Client: The target is a response regulator receiver domain from Roseobacteraceae, a type of signalling domain typically switched by phosphorylation. The binder is a nanobody. Residues are numbered sequentially along each chain.

Target sequence: MNGKKAFSSRMKVLVVESNQPLAGIWQKHLERHGVEVVLASGYDDATDNLREADFNVLILDAALEDGSALSVADFASYRRPECDVIFVSKNSFFSDGSIFKLCANARAHVSSATKPEDLATMVLHYGQRNS

Starting binder sequence: QVQLQESGGGLVQAGGSLRLSCAASGRINSNSALAWFRQTPGKEREFVAAIFLLNGRTLYADSVKGRLTISRGNAKNTVSLQMNVLKPDDTAVYYCAAIIETKDGIDDYWGQGTQVTVSS

The predicted pose of the binder on its target:
């Protein structure tokens, strides 16, 4: 019997993903761990959420339909410097990790083929760093 | 397909100044960033400076703040790096990079580099 998330406010995660079924899968796995999840699909709703609330972790698809992933990451680094960013993409296209230099908040770059439960575990790890 | 060409490198005395330029060709959307990196033999490539094309925001490595300035050039998709108060430790090959969002994620493209040598 294990309810070990006892001593701080609930971890809060923003998922920025234009593929709504995929976002829902990630949301489900995170919520099983007691994480509060907010979904956004592009720049406008992502930045609206970042203006209005703190998040421990931002899960950011690098291939948003509106082409806004870099702009969302930049806004997050400026507006919410304590929010850790995890980039997700279908392929690893970064030759030497240069994206981590452009976004001070970036903590990981993972494949979208990563199992949702493994992604959830990674999110829990990074989110605990701020508690 | 993006191609990048650096220019303006050379030999300069310590304390001097140099201006690098980079011209990018191909399709670069407003959600992209243009950046400068540098590398000395036997060391990893080091970030220097970047400019985000959507909003003009700039970012600098701590080691170069106050001495190096990235700015957009007059021509489309051109950036410059103004380098002041140069030190021997600034000696490196300087690379221009474009960090571009695609349908499959974020990709980077690199120029061939331009040598900067700072003599004591």
């Amino acid at each position: 019997m294990n309810g070990k998330k006892a001593f701080s406010s609930r971890m809060k995660v923003l998922v920025v993903e234009s593929n709504q079924p995929l976002a829902g899968i990630w949301q489900k796995h995170l919520e099983r761990h007691g994480v509060e999840v907010v979904l956004a699909s592009g720049y406008d709703d992502a930045t609206d959420n970042l203006r209005e609330a703190d998040f421990n972790v931002l899960i950011l698809d690098a291939a948003l339909e509106d082409g806004s992933a870099l702009s969302v990451a930049d806004f997050a680094s400026y507006r919410r410097p304590e929010c850790d960013v995890i980039f997700v993409s279908k392929n690893s296209f970064f030759s030497d990790g240069s994206i981590f230099k452009l976004c001070a908040n970036a903590r990981a770059h993972v494949s979208s083929a990563t199992k949702p439960e493994d992604l959830a575990t990674m999110v829990l790890h990074y989110g605990q760093r701020n508690s | 397909q993006v191609q990048l060409q650096e220019s303006g490198g050379g030999l300069v005395q310590a304390g001097g100044s140099l201006r690098l330029s980079c011209a990018a060709s191909g399709r670069i959307n407003s959600n992209s960033a243009l950046a400068w990196f540098r590398q000395t033999p036997g060391k990893e490539r080091e970030f220097v400076a970047a400019i985000f094309l959507l909003n003009g925001r700039t970012l600098y490595a701590d080691s170069v703040k106050g001495r190096l300035t990235i700015s957009r050039g007059n021509a489309k998709n051109t950036v410059s790096l103004q380098m002041n108060v140069l030190k021997p430790d600034d000696t490196a090959v300087y690379y221009c990079a474009a960090i571009i969002e695609t349908k499959d994620g974020i990709d980077d493209y690199w120029g061939q580099g331009t040598q900067v040598t700072v003599s004591s």

How does the starting design sit?

Consultant: It covers a target surface formed by the loop at 62–67, the helix that follows it, and the stretch from Ser95 to Leu102. In the binder's first loop, Asn31 hydrogen-bonds to the backbone of the target's Gly67. In the second, Phe52 and Arg57 meet the target's Asp74, Arg57 through a salt bridge, while Leu59 lies against Leu102. In the third, Ile99 and Ile106 cover the target's Leu70, Glu101 hydrogen-bonds to the backbone of Ser68, Ala69 and Leu70, and Asp108 hydrogen-bonds to Ser95. The binder's framework adds Phe37, Phe47 and Arg45, the last in a salt bridge with the target's Asp96. All of this, structures and outcomes alike, is computed; no experiment stands behind it.

Client: Take leucine in place of Ile99, valine in place of Ile106 and glycine in place of Asp108, together. Is that a better binder than the starting design?

Consultant: No, it's predicted to be a poorer binder, so the starting design remains the running best. The old isoleucines cover the target's Leu70, with Ile99 also reaching Leu102 and Ile106 reaching Ala62 and Phe94. The model doesn't place the three new residues reliably, so the contacts can't explain the loss or divide it among the changes.

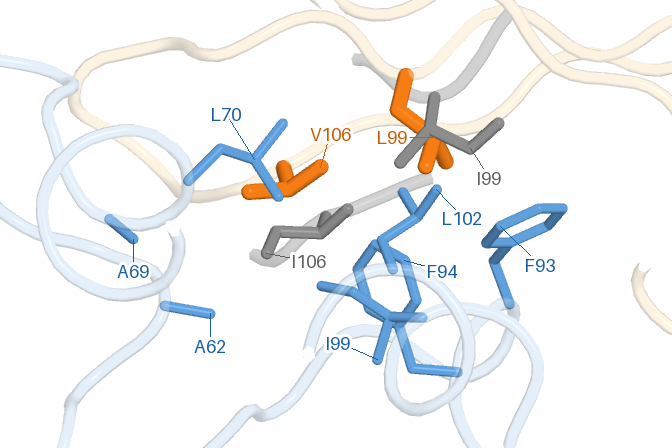
Leucine in place of Ile99 and valine in place of Ile106, with the old side chains in gray, the new ones in orange and target residues including Leu70, Phe94 and Leu102 in blue. Throughout, dashed lines are the polar contacts of just the one model drawn; a bond that most other predictions lack is treated as absent in the text.

Client: Is binding lower or higher with glycine in place of Asn31?

Consultant: Higher, and by a large margin, according to the prediction; glycine is carried forward. That is surprising locally, because Asn31's hydrogen bond to the target's Gly67 disappears and Gly31 only grazes Gly67 and Leu70. Elsewhere, the binder's Phe37 and Ala50 now touch the target's Leu102, and Phe52 reaches Leu70. A smaller residue may let the nonpolar core settle closer, though the contacts don't prove it.

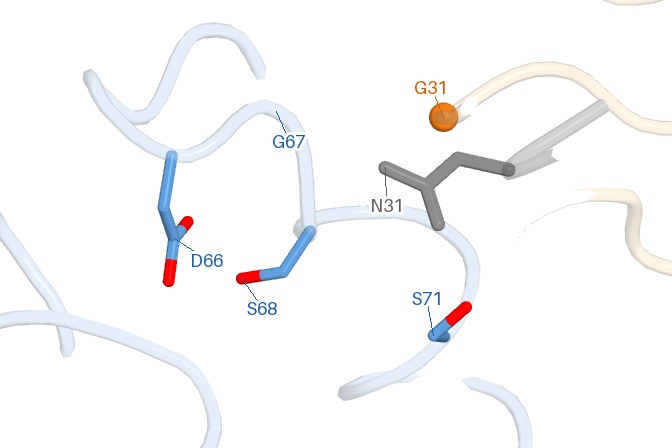
Glycine in place of Asn31, near the target's Asp66, Gly67, Ser68 and Ser71.

Client: What is the net effect of serine in place of Glu101?

Consultant: A predicted net gain in binding, so serine joins the running best. Glu101 hydrogen-bonds to the backbone of the target's Leu64, Ser68 and Ala69. Ser101 bonds instead to the backbone of Gly67, Ala69 and Leu70, and lies against Leu70. Serine probably suits this spot because it is small and keeps the hydrogen bonding without a negative charge.

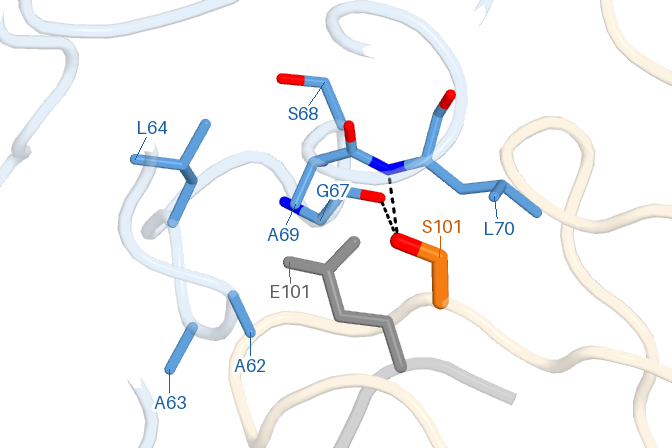
Serine in place of Glu101, beside the target's Leu64, Gly67, Ser68, Ala69 and Leu70.

Client: How would you characterise the impact of tyrosine in place of Arg57, arginine in place of Lys103 and phenylalanine in place of Asp108?

Consultant: The bound state is strongly destabilised in the prediction, and none of the three is kept. Arg57's salt bridge with the target's Asp74 is gone; Tyr57 touches only Tyr78. Arg103, by contrast, gains a salt bridge with Glu65, where Lys103 merely lies alongside. Phe108 gives up Asp108's hydrogen bond to Ser95 and rests on Ser98 and Ile99. Losing the charge pair at Asp74 is a plausible contributor, but the changes aren't separated.

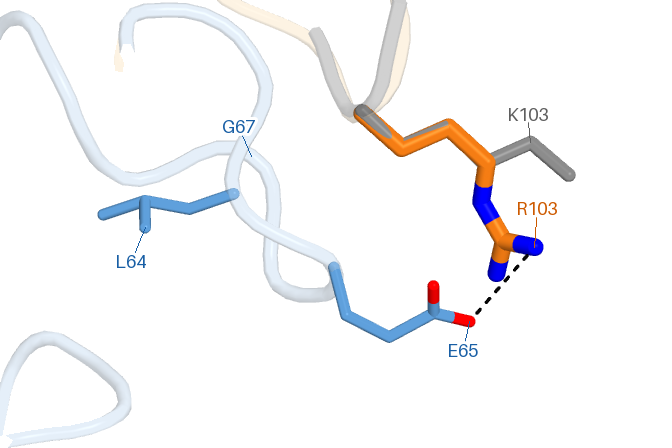
Arginine in place of Lys103, facing the target's Leu64, Glu65 and Gly67.

Client: Up, down or flat: histidine in place of Gly31, tryptophan in place of Ile99 and arginine in place of Lys103?

Consultant: Up, by prediction, and all three are carried forward. His31 touches the target's Gly67 and Ser68 and hydrogen-bonds to Ser71, where Gly31 has little contact. Trp99 exchanges Ile99's contact with Leu70 for Ser98 and Ile99, keeping Leu102. Arg103 forms a salt bridge with Glu65. Added polar, aromatic and charged contacts plausibly help together, but no single change can take the credit.

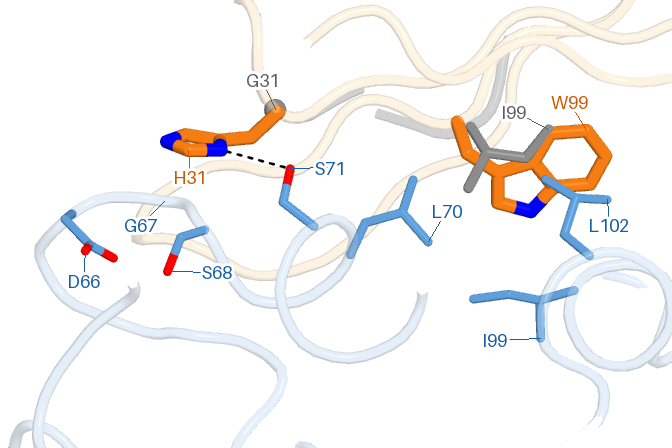
Histidine in place of Gly31 and tryptophan in place of Ile99, near the target's Gly67, Ser68, Ser71, Ile99 and Leu102.

Client: Is the version with tryptophan in place of Phe52, isoleucine in place of Arg57 and serine in place of Arg103 better than the running best?

Consultant: No, it's predicted to be a far poorer binder, and the running best stands. Trp52 keeps Phe52's contacts with the target's Leu70, Asp74 and Leu102 and even adds a hydrogen bond to Asp74. Ile57 and Ser103, however, lose the salt bridges with Asp74 and Glu65. Those two missing charge pairs are the likeliest reason, although Trp52 can't be cleared.

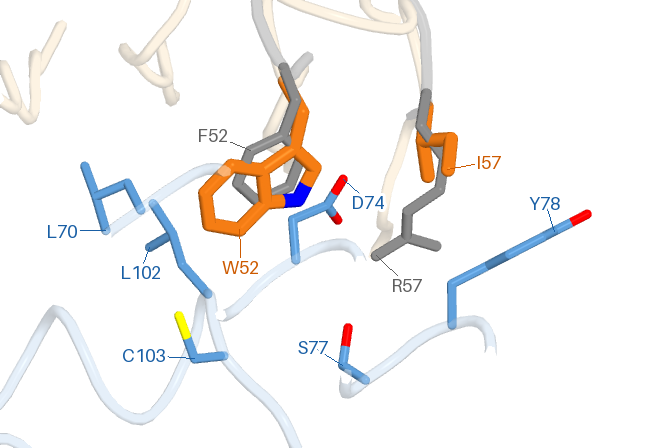
Tryptophan in place of Phe52 and isoleucine in place of Arg57, around the target's Leu70, Asp74, Tyr78 and Leu102.

Client: Is binding lower or higher with leucine in place of Ser101?

Consultant: Lower, the model predicts, so serine stays. Leu101 lies against the target's Ala69 and Leu70 but drops Ser101's hydrogen bonds to the backbone of Gly67, Ala69 and Leu70. The binder's Ile106 also loses its contacts with Ala69 and Leu70. Leucine's side chain can't hydrogen-bond, which probably costs more than its extra bulk returns.

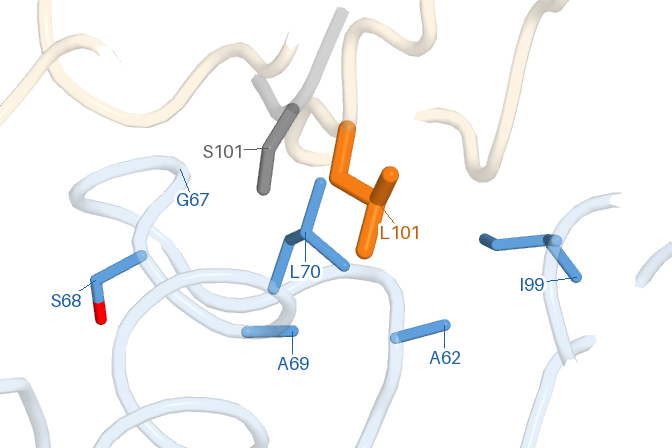
Leucine in place of Ser101, beside the target's Gly67, Ala69 and Leu70.

Client: What is the net effect of tyrosine in place of Trp99?

Consultant: Essentially no net effect is predicted, and the running best keeps tryptophan. Tyr99 still lies against the target's Ile99 and Leu102, and it exchanges Trp99's packing on Ser98 for a hydrogen bond to the same residue. Both side chains are large and aromatic, which may be why they are interchangeable.

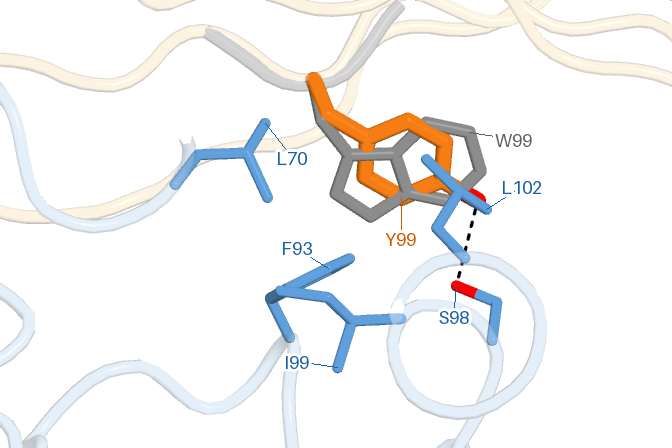
Tyrosine in place of Trp99, near the target's Leu70, Ser98, Ile99 and Leu102.

Client: How would you characterise the impact of arginine in place of Ala33, threonine in place of Trp99 and leucine in place of Thr102?

Consultant: The bound state is destabilised in the prediction, and all three are dropped. Thr99 hydrogen-bonds to the target's Ser98 and touches Leu70, but loses Trp99's contacts with Ile99 and Leu102. Arg33 now lies against Leu102, while the binder's Phe37 loses both Lys101 and Leu102. Residue 102 makes only slight contact either way. Less aromatic cover may matter, but the trio can't be untangled.

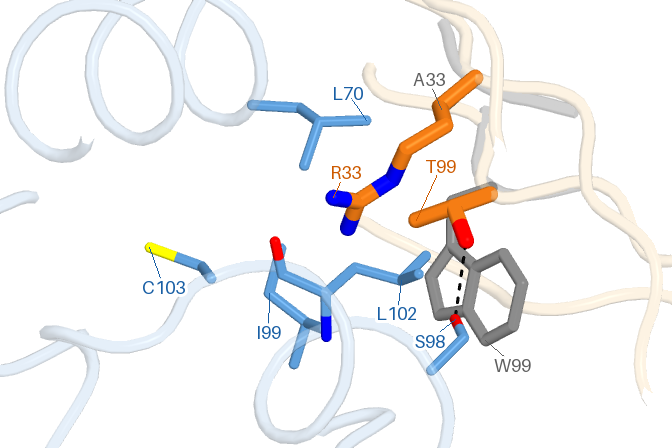
Threonine in place of Trp99 and arginine in place of Ala33, around the target's Leu70, Ser98, Ile99 and Leu102.

Client: Up, down or flat: asparagine in place of Arg57, aspartate in place of Ser101 and serine in place of Arg103?

Consultant: Down, by prediction; the running best is unchanged. Asn57 keeps a hydrogen bond to the target's Asp74 but not the salt bridge, and Ser103 loses the one with Glu65. Asp101 still hydrogen-bonds to the backbone of Ala69 and Leu70, though no longer to Gly67. The lost charge pairs again offer a plausible, unisolated reason.

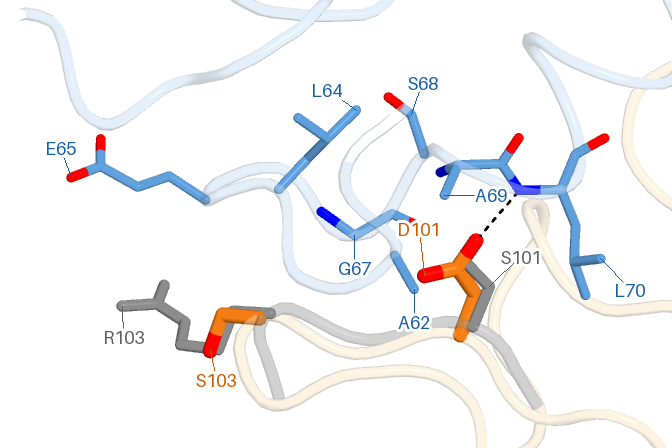
Aspartate in place of Ser101 and serine in place of Arg103, near the target's Glu65, Gly67, Ala69 and Leu70.

Client: Is the version with asparagine in place of Phe52 better than the running best?

Consultant: No, it's predicted to be a much poorer binder, so phenylalanine stays. Asn52 hydrogen-bonds to the target's Asp74 but abandons Leu70 and Leu102. The binder's Phe37 and Phe47 also lose Leu102. A small polar side chain probably can't replace the nonpolar surface that phenylalanine provides here.

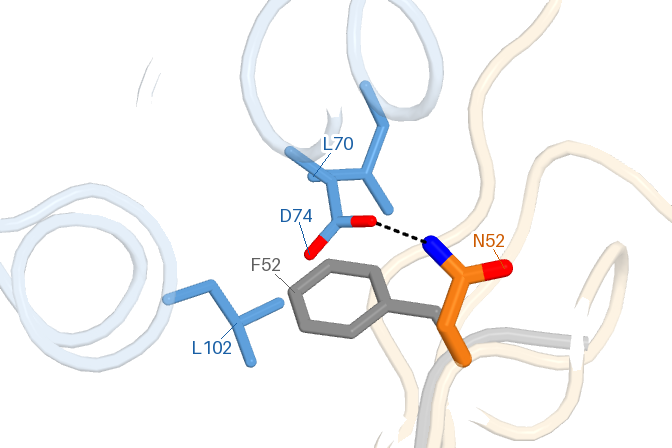
Asparagine in place of Phe52, facing the target's Leu70, Asp74 and Leu102.

Client: Is binding lower or higher with tyrosine in place of Ile106?

Consultant: Lower, by prediction, and isoleucine is kept. Tyr106 retains the target's Ala62, Leu70 and Ile99, adds Phe87 and hydrogen-bonds to His109, but loses Ala69. Meanwhile the binder's Phe37 drops Lys101 and Leu102, and Phe52 drops Leu70. The larger side chain may disturb its neighbours' fit.

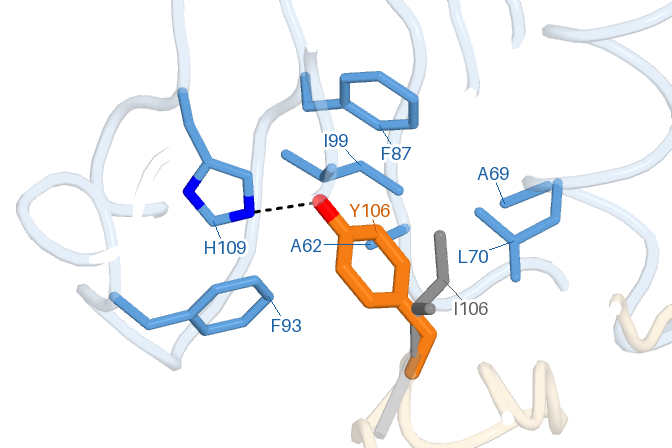
Tyrosine in place of Ile106, among the target's Ala62, Leu70, Phe87, Ile99 and His109.

Client: What is the net effect of proline in place of Asp108?

Consultant: Practically none is predicted, and the running best keeps aspartate. Asp108 now only grazes the target's Ser95, and Pro108 has no steady contact at all. With so little at stake, a neutral result is unsurprising.

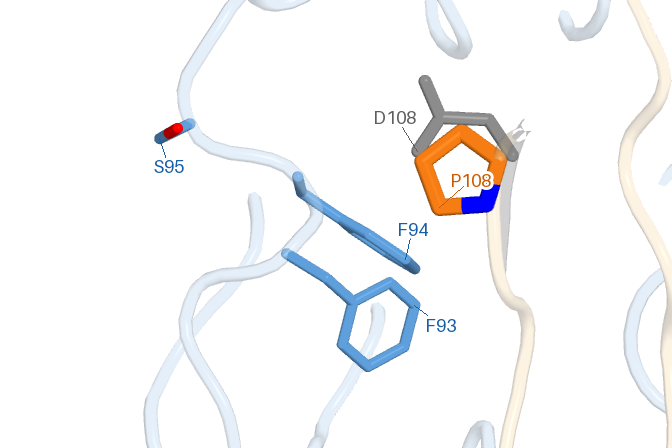
Proline in place of Asp108, near the target's Phe93, Phe94 and Ser95.

Client: How would you characterise the impact of aspartate in place of Ser30, leucine in place of Phe52 and valine in place of Leu54?

Consultant: The bound state is strongly destabilised in the prediction, and none is kept. Leu52 still touches the target's Asp74 but loses Leu70 and Leu102. Val54 keeps Tyr43 and adds Ser71; residue 30 only brushes Ser71 before and after. The loss of phenylalanine's larger nonpolar surface is the likeliest reason, though the changes come together.

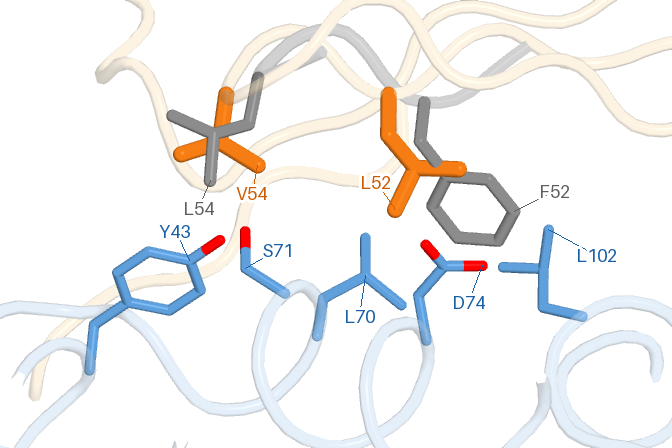
Leucine in place of Phe52 and valine in place of Leu54, around the target's Tyr43, Leu70, Ser71, Asp74 and Leu102.

Client: Up, down or flat: glutamate in place of Asp108?

Consultant: Flat, by prediction, so aspartate remains. Glu108 gains a hydrogen bond to the target's Ser95 but brings its negative charge close to Asp96. The two effects may offset each other.

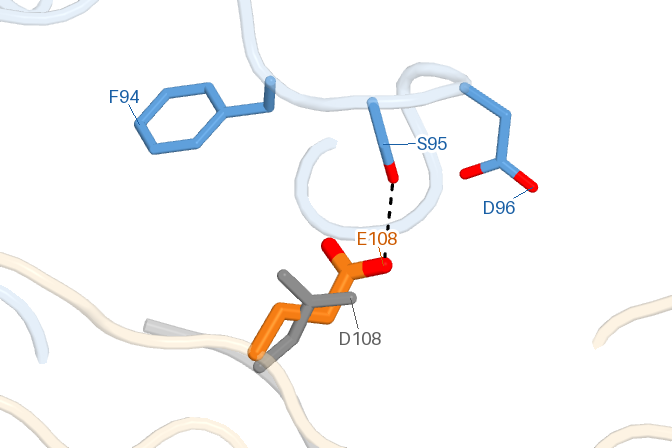
Glutamate in place of Asp108, beside the target's Phe94, Ser95 and Asp96.

Client: Which design is the overall best?

Consultant: The one carrying His31, Trp99, Ser101 and Arg103, which is predicted to bind far better than the starting design.

Final binder sequence: QVQLQESGGGLVQAGGSLRLSCAASGRINSHSALAWFRQTPGKEREFVAAIFLLNGRTLYADSVKGRLTISRGNAKNTVSLQMNVLKPDDTAVYYCAAWISTRDGIDDYWGQGTQVTVSS

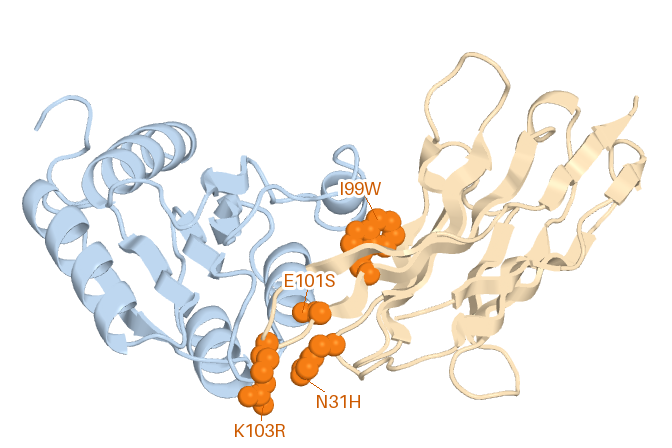
The whole final complex, with the target in pale blue, the binder in pale orange and the side chains that differ from the start as orange spheres.

Client: What does this target want from a binder?

Consultant: The predictions favor a nonpolar, largely aromatic core ringed by hydrogen bonds and charge pairs. At the core, keep phenylalanine at binder position 52, over the target's Leu70 and Leu102: asparagine alone is much worse, and tryptophan and leucine appear only in losing combinations. Position 99 accepts tryptophan or tyrosine equally. Isoleucine suits position 106; tyrosine is worse there, and valine is untested alone.

Around that core, position 101 favors a small, neutral hydrogen-bonder, with serine ahead of both glutamate and leucine. Arginine at 57 pairs with the target's Asp74, and every combination that replaces it loses. Arginine at 103 pairs with Glu65 and belongs to a winning trio, while serine there appears only in losing ones; neither arginine is tested in isolation. At position 31, glycine clearly beats asparagine, and histidine arrives with the winning trio, so its own share is unknown.

Position 108 offers little to gain: proline and glutamate each match aspartate. What to avoid is giving up aromatic cover over Leu70 and Leu102, or the positive charges facing Asp74 and Glu65, for a lone new hydrogen bond.